# Reading a Nanobody Interface on a GHMP Kinase C-Terminal Domain

The target is a GHMP kinase C-terminal domain-containing protein from *Xanthomonas arboricola* pv. *pruni*. The site considered here sets a binder a mixed problem. Greasy patches on helices and a strand call for nonpolar side chains, yet acidic and basic residues sit among them, and nearby loops offer exposed backbone. The binder is a nanobody, which has three variable loops, CDR1 to CDR3, on a conserved framework.

Structures and outcomes alike are computed: each binding label comes from how the interface looks in a predicted structure, not from an experiment.

Target sequence: MQSMTIEQLRAANVAGGVAGVTLKGSGGAFLVQIATRSGAQAVLAKARSVEPRRFGNPASAFNVLRDIEGRQGFV

Starting nanobody sequence: QVQLQESGGGLVQPGGSLRLSCAASGSISSISALGWYRQAPGKQREPVAISLSSSIRAYAEPVKGRFTISRDNAQNKVYLQMNSLKPEDTAVYYCWLRPRGASDGSWGQGTQVTVSS

Predicted complex (target, then binder):
């Protein structure tokens, strides 16, 4: 399974390459899994890392996904 | 502050469908993030679905393929279509919205969904 940083996810979203996102719960934590249009699967990683980013709070996971919209969500 | 009111909950048999609505007192065209969460008795509130203005939809794994989040900006409403309901979907469902530029979001009061034969 591949990993993506938030910057890579943002770039993939701008390019139209994100097919879907799944919030996966695991032992009181959450992972963000990304499906690309090419069919690949990736997990959201910590900045400058390949280690999966784990969230203990649903709102924290939501806030990170909001960041892929940042200023790019301007319409 | 945006004020939120959920509706559409109720008792339904396994395999059934429900559509939850969330009415917002402010314009949701200025909202940067929105979503649905749920909390079963004795459990932590967990994410169900989120929708972003960039067309990204994120779903929790247990509901992927069965639930669909949507919004109607003209009516200031957010929806959660729930199909193929299972007993483990039983929970209080909350909508959540964050206005553009805000550091925090707002929660609704919740609507009970009970899936039981």
């Amino acid at each position: 399974m591949q990993s993506m940083t938030i910057e890579q996810l943002r770039a993939a979203n701008v390019a139209g390459g994100v097919a879907g996102v799944t919030l996966k719960g695991s032992g009181g934590a959450f992972l963000v899994q990304i499906a690309t249009r090419s069919g690949a699967q990736a997990v959201l990683a910590k900045a400058r890392s390949v280690e999966p980013r784990r969230f203990g709070n649903p709102a924290s996971a939501f806030n990170v996904l909001r960041d892929i919209e940042g200023r790019q969500g301007f319409v | 502050q945006v004020q939120l009111q959920e509706s559409g909950g109720g008792l339904v048999q396994p395999g059934g469908s429900l559509r939850l609505s969330c009415a917002a007192s402010g314009s949701i065209s200025s909202i940067s993030a929105l979503g649905w969460y749920r909390q079963a008795p004795g459990k932590q509130r967990e994410p169900v679905a989120i929708s972003l203005s960039s067309s990204i939809r994120a779903y929790a794994e247990p509901v992927k393929g069965r639930f669909t989040i949507s919004r109607d900006n003209a009516q200031n409403k957010v929806y959660l279509q729930m199909n193929s309901l299972k007993p483990e979907d039983t929970a209080v469902y909350y909508c959540w919205l964050r206005p553009r530029g805000a550091s925090d979001g707002s929660w609704g009061q919740g609507t009970q969904v009970t899936v039981s034969s």

Residues are numbered sequentially along each chain. In the starting model, CDR2 did most of the work. The binder's Ile50, Leu52 and Ile56 covered nonpolar parts of the target's helices, while Tyr59 paired backbone to backbone with the target's strand at Val21 and Leu23.

## CDR2 and its neighbors in CDR1 and CDR3

The first mutant was Leu52Gly/Arg98Lys, and set against the best design so far, here the starting design, it was predicted to be worse. Leu52, in CDR2, had packed against the target's Leu65, Arg66 and Ile68; Arg98, in CDR3, only grazed Arg66. The mutant's complex was not predicted with confidence, so its new contacts cannot be read. Glycine has no side chain with which to replace leucine's packing, which may have contributed.

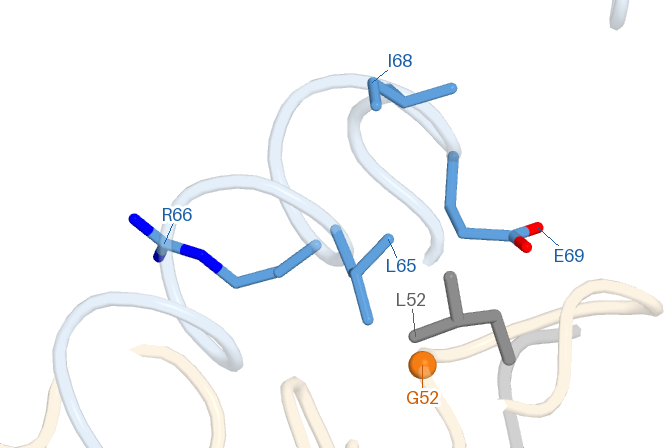
Close-up of Leu52Gly, with the old side chain in gray, the new one in orange and the target's Leu65, Arg66, Ile68 and Glu69 in blue. Throughout, dashed lines are the polar contacts of just the one model drawn; a bond that most other predictions lack is treated as absent in the text.

Next came Ile31Leu/Leu34Ile in CDR1, a mutant predicted to associate with the target less readily than the best design so far. Neither original residue had a steady contact with the target, and the mutant gave no reliable arrangement to inspect. Both mutations exchange nonpolar side chains of equal size, so the contacts do not explain the result.

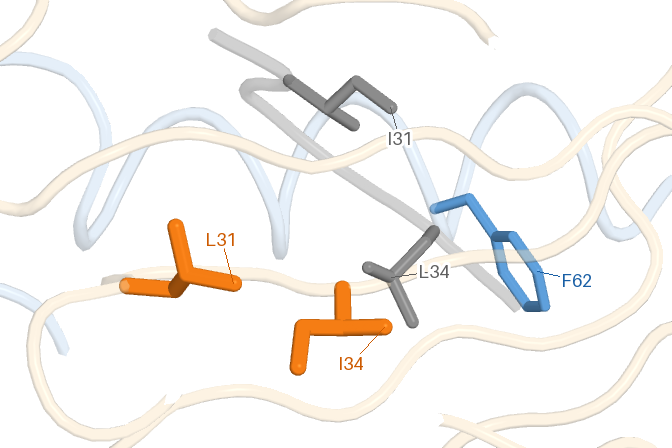
Close-up of Leu34Ile and Ile31Leu, with the target's Phe62.

With Ser54Phe/Ile56Lys, the binder was predicted to bind the target less tightly. In CDR2, Ser54 had hydrogen-bonded to the target's Glu69, and Ile56 had packed on Asn13 and Ile68. No trustworthy new pose emerged. Lysine's charge is probably a poor match for the nonpolar surface of Ile68, though the phenylalanine may also have mattered.

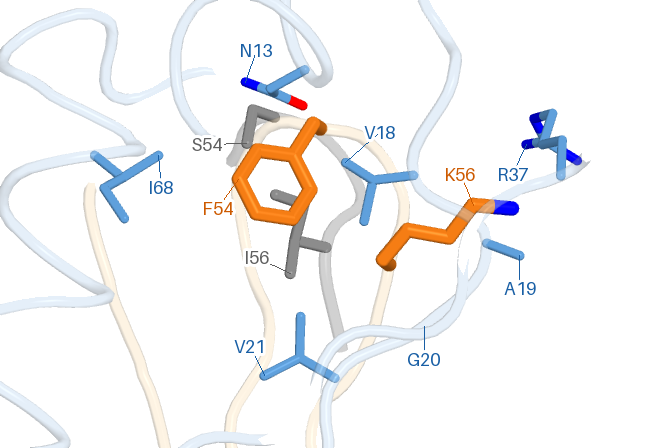
Close-up of Ile56Lys and Ser54Phe, with the target's Asn13, Val18, Ala19, Gly20, Val21, Arg37 and Ile68.

What Leu52His/Arg98Leu produced, where the target was concerned, was weaker predicted binding. The starting contacts were those already described: broad packing by Leu52 and a light touch by Arg98. The model again left the new contacts uncertain. Histidine is more polar than leucine and may have suited the surface around Leu65 and Ile68 less well, but the two mutations cannot be separated.

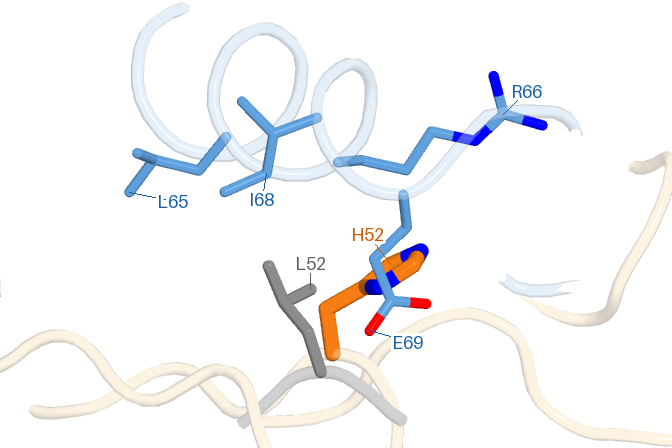
Close-up of Leu52His, laid onto the earlier design's pose, with the target's Leu65, Arg66, Ile68 and Glu69.

For Leu52Asn/Ser54Thr, the predicted binding affinity held steady. Asn52 made only light contact with Leu65, Arg66, Ile68 and Glu69. Thr54 gave up the hydrogen bond to Glu69 but packed on that residue and hydrogen-bonded to Asn13. These new contacts may have offset the thinner packing at position 52. The mutant was not adopted, so the starting design remained the reference.

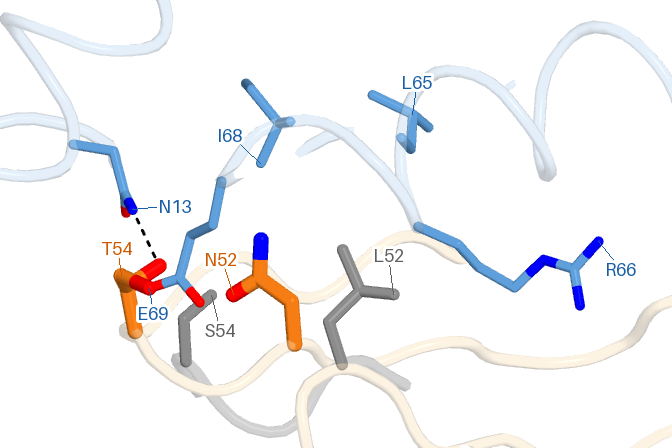
Close-up of Leu52Asn and Ser54Thr, with the target's Asn13, Leu65, Arg66, Ile68 and Glu69.

## CDR2 against the helix, with CDR3 alongside

Ile50Leu/Tyr59Phe was then compared with the best design so far and predicted to be better. Leu50 kept isoleucine's packing on the target's Phe62 and Leu65 and added Arg66. Phe59 kept both backbone pairings, with Val21 and Leu23. Nearby, Ser53 gained a side-chain hydrogen bond to the backbone of Phe74, Ser54 packed on Phe74, and Ala58 packed on Phe62. Tyr59's hydroxyl had no recorded role at the target, so losing it probably cost little. Both mutations were carried forward.

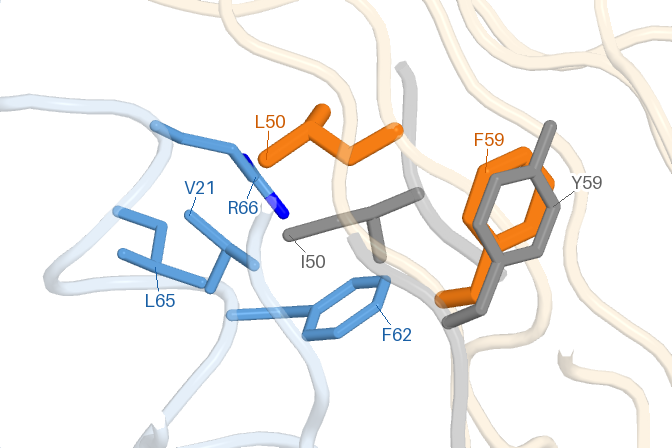
Close-up of Tyr59Phe and Ile50Leu, with the target's Val21, Phe62, Leu65 and Arg66.

The Ser55Leu/Arg98Leu mutant was predicted to associate less readily than this new best. Arg98 now formed a salt bridge with the target's Asp67 and a side-chain hydrogen bond to the backbone of Arg66, despite lying close to that residue's like charge. Leu98 merely brushed Arg66. Leu55 touched Val18 and Ala19 as lightly as Ser55 had touched Val18 and Arg37. Leu52 gained packing on Leu65, but Leu50 lost its packing on Leu65 and Arg66, and Tyr37 its hydrogen bond to Arg66. An uncharged leucine cannot replace the salt bridge, a likely part of the cost.

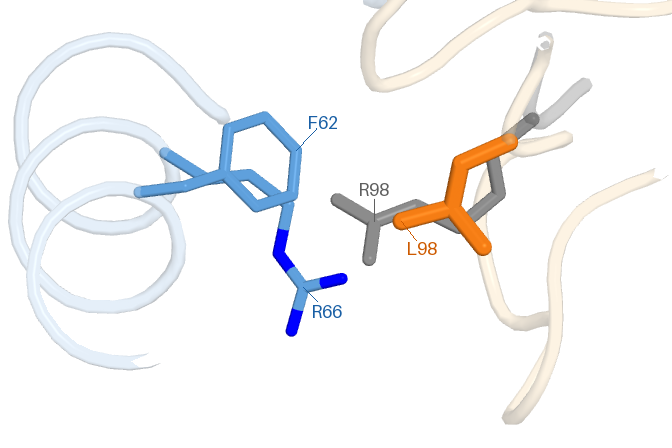
Close-up of Arg98Leu, with the old binder laid onto the new pose and the target's Phe62 and Arg66.

With Leu50Phe/Leu52Ser, the binder was predicted to bind far less tightly. Leu50 had packed on Phe62, Leu65 and Arg66, and Leu52 on Ile68 and Glu69. Neither replacement could be placed confidently. Serine is small and polar, so it probably could not supply leucine's packing; whether phenylalanine was also too bulky at position 50 is unresolved.

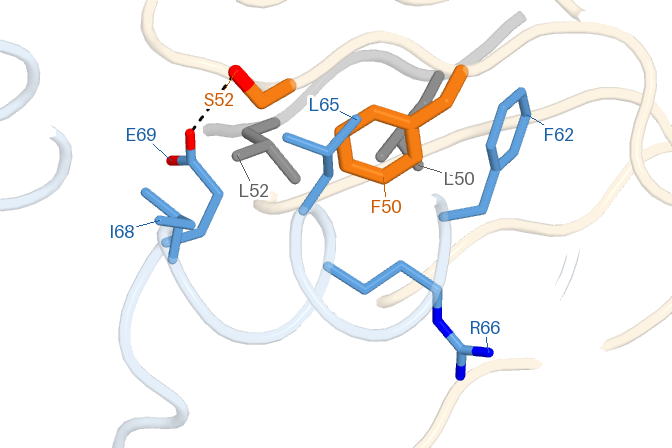
Close-up of Leu50Phe and Leu52Ser, with the target's Phe62, Leu65, Arg66, Ile68 and Glu69.

## The CDR3 tip over the target's loop

What Arg100Pro/Ala102Leu produced at the target was weaker predicted binding. Arg100's side chain had hydrogen-bonded to the backbone of Gln72 and Phe74 while packing on Gln72; Pro100 held no steady contact. Ala102 had only skimmed Arg71, and Leu102 did not hold on there either. Leu52 gained packing on Leu65, but Gly101 lost its backbone pairing with Arg71, and Ser53 and Ser54 lost their contacts with Phe74. Proline's side chain cannot form arginine's hydrogen bonds, which plausibly contributed.

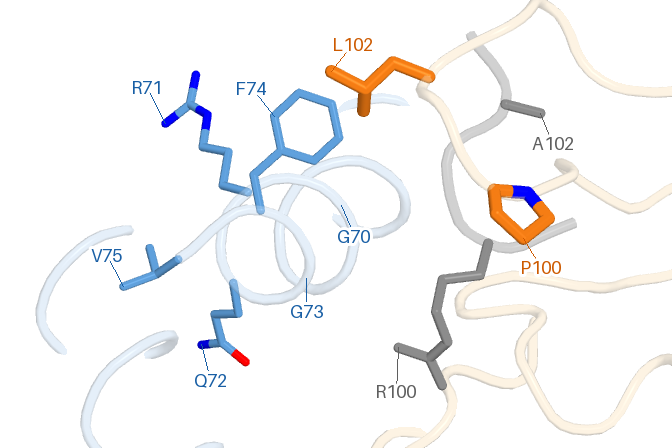
Close-up of Arg100Pro and Ala102Leu, with the target's Gly70, Arg71, Gln72, Gly73, Phe74 and Val75.

For Leu52Met/Arg100Phe, the predicted binding affinity declined. Met52 kept the packing on Ile68 and Glu69 and added Leu65, whereas Phe100 had no steady contact. The Ser53, Ser54 and Gly101 contacts disappeared just as in the previous mutant. Since methionine preserved its local packing, the loss of Arg100's polar contacts is the likelier problem, though the pair was not separated.

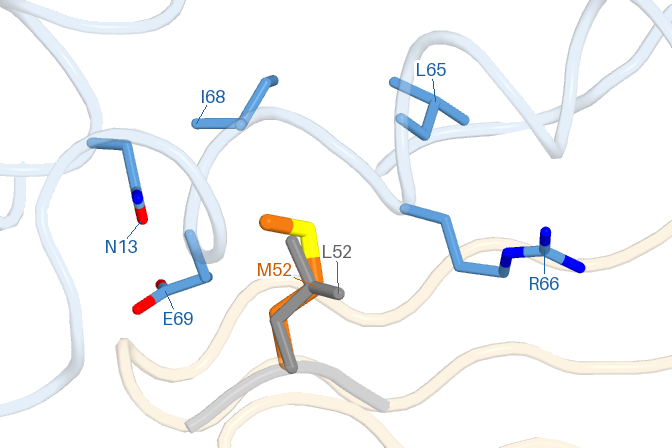
Close-up of Leu52Met, with the target's Asn13, Leu65, Arg66, Ile68 and Glu69.

## CDR2 between strand, helix and loop

Against the best design so far, Ser54Asp/Ala58Ser was predicted to be far worse. Ser54's side chain had hydrogen-bonded to Asn13 and Glu69, its backbone had also bonded to Glu69, and the residue packed on Phe74. Ala58 had packed on Val21 and Phe62. The new pose was too uncertain to interpret. Aspartate would bring negative charge toward the target's acidic Glu69, a probable source of repulsion.

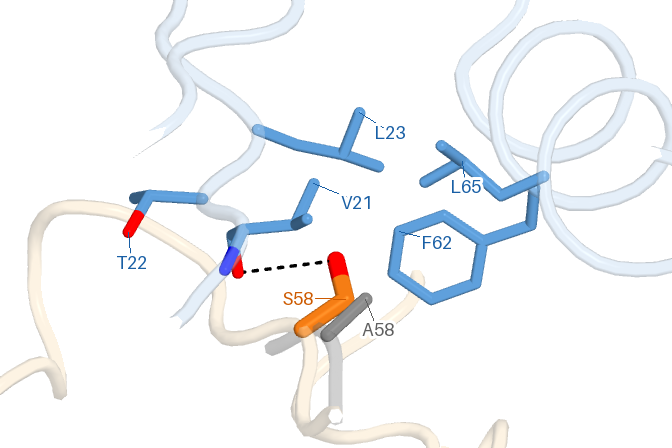
Close-up of Ala58Ser, with the target's Val21, Thr22, Leu23, Phe62 and Leu65.

The Ser53Val/Phe59Arg mutant was predicted to associate with the target much less readily. Ser53 had bonded to Glu69 through both backbone and side chain, and its side chain also reached the backbone of Phe74. Phe59 had supplied the backbone pairings with Val21 and Leu23. The replacement contacts could not be resolved. Valine's side chain cannot hydrogen-bond, which may explain part of the drop; arginine's share is unknown.

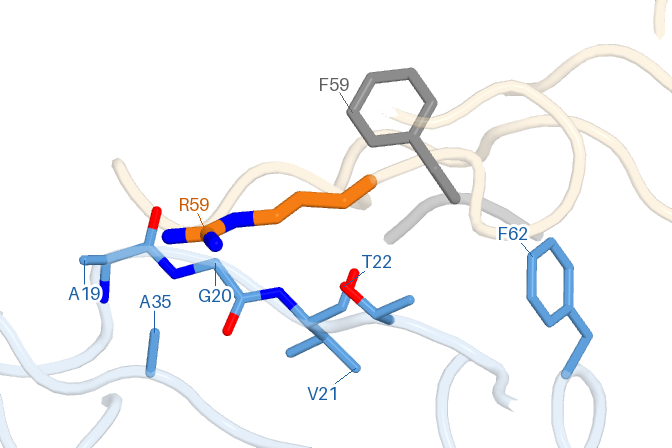
Close-up of Phe59Arg, laid onto the earlier design's pose, with the target's Ala19, Gly20, Val21, Thr22, Ala35 and Phe62.

With Ser54His/Ile56Phe, the binder was predicted to bind the target far more tightly. His54 kept the backbone hydrogen bond to Glu69 and the packing on Phe74, but lost serine's side-chain bonds to Asn13 and Glu69. Ile56 had packed on Asn13 and Val18; Phe56 held both and added Val21, Leu65 and Ile68. Arg98 also no longer sat close to Arg66's like charge. The larger nonpolar ring at position 56 probably helped by covering more greasy surface. Both mutations were carried forward.

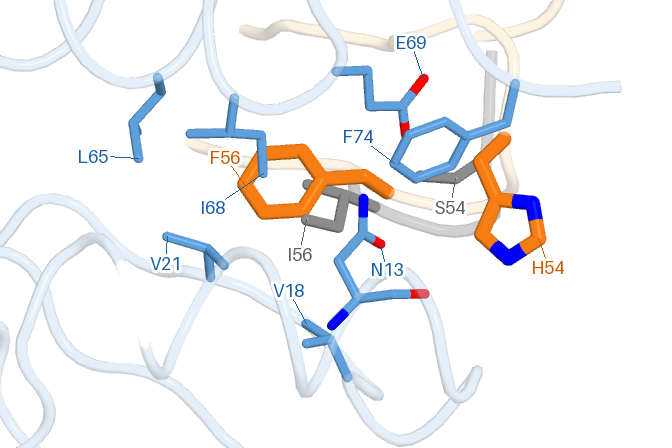
Close-up of Ile56Phe and Ser54His, with the target's Asn13, Val18, Val21, Leu65, Ile68, Glu69 and Phe74.

## The CDR1 edge and the aromatic contacts

What Ser32Lys/Ala102Val produced, where the target was concerned, was weaker predicted binding. Ser32's side chain had hydrogen-bonded to the backbone of Arg71; Lys32 packed on Glu69 instead. Val102 lost alanine's faint contact with Arg71. His54 exchanged Phe74 for Val14, Leu52 lost Arg66, and Ser53 lost its bond to the backbone of Phe74. Lysine's opposite charge to Glu69 apparently did not compensate for these losses.

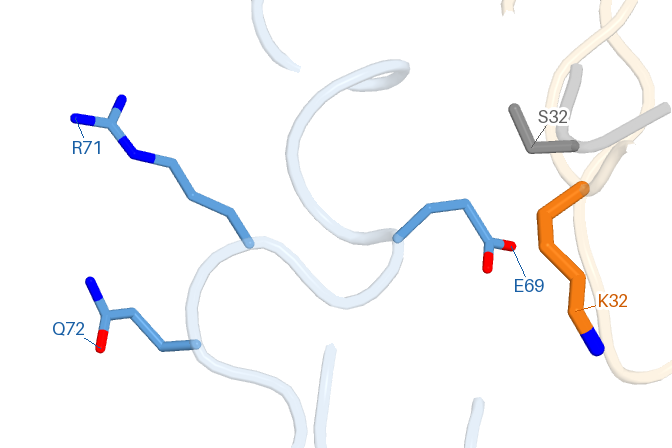
Close-up of Ser32Lys, with the target's Glu69, Arg71 and Gln72.

For Phe56Tyr/Trp96Gln, the predicted binding affinity declined sharply. Phe56 had covered Asn13, Val18, Val21, Leu65 and Ile68, while Trp96, in CDR3, had packed on Arg66. The mutant's own contacts remained unclear. Tyrosine would add a polar hydroxyl to a largely nonpolar patch, a possible penalty, but losing tryptophan's broad ring may matter as much.

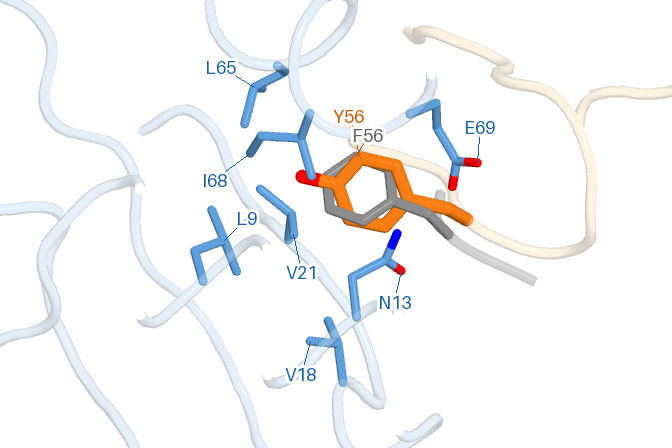
Close-up of Phe56Tyr, with the target's Leu9, Asn13, Val18, Val21, Leu65, Ile68 and Glu69.

Measured against the best design so far, Arg57Lys/Ala58Lys was predicted to be far worse. Arg57 had paired with Val21 through its backbone, and Ala58 had packed on Val21 and Phe62. No dependable pose showed what replaced them. A long, charged lysine is probably ill suited to alanine's small nonpolar niche.

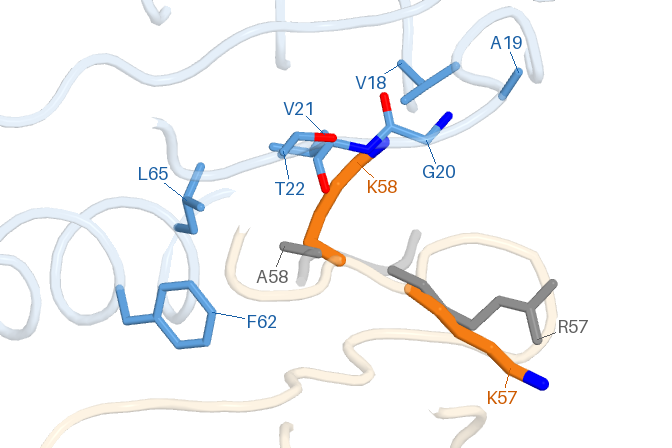
Close-up of Ala58Lys and Arg57Lys, laid onto the earlier design's pose, with the target's Val18, Ala19, Gly20, Val21, Thr22, Phe62 and Leu65.

The overall best design therefore carried Ile50Leu/Tyr59Phe and Ser54His/Ile56Phe, and was predicted to bind far better than the starting nanobody.

Final nanobody sequence: QVQLQESGGGLVQPGGSLRLSCAASGSISSISALGWYRQAPGKQREPVALSLSHSFRAFAEPVKGRFTISRDNAQNKVYLQMNSLKPEDTAVYYCWLRPRGASDGSWGQGTQVTVSS

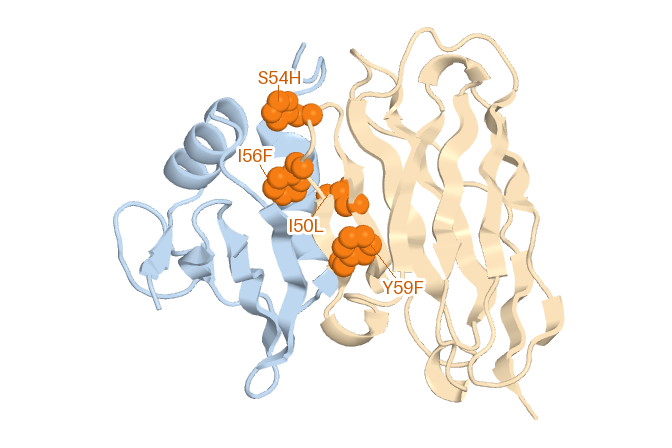
The whole final complex, with the target in pale blue, the binder in pale orange and the side chains that differ from the start shown as orange spheres.

## What this target wants from a binder

The predictions favor a nonpolar CDR2 center: leucine at 50 and phenylalanine at 56, facing the target's Phe62, Leu65, Ile68 and Val21. Leucine remains the safest choice at 52, although asparagine was tolerated alongside Thr54. Position 58 seems to want a small nonpolar residue, and lysine looks unwise at 56 or 58.

Around that center, polar contacts matter. The predictions favor serine at 53, and at 54 a residue without negative charge, since Glu69 lies opposite. Serine at 32 and arginine at 98 and 100 look worth keeping for their bonds to the target's backbone, with Arg98 also pairing with Asp67. Tryptophan at 96 appears useful against Arg66, and phenylalanine at 59 is compatible with the strand pairing.

Because every mutant combined two mutations, these are leanings for single positions, not proofs. The CDR1 result at 31 and 34 adds a caution: even residues without steady target contact may not be free to change.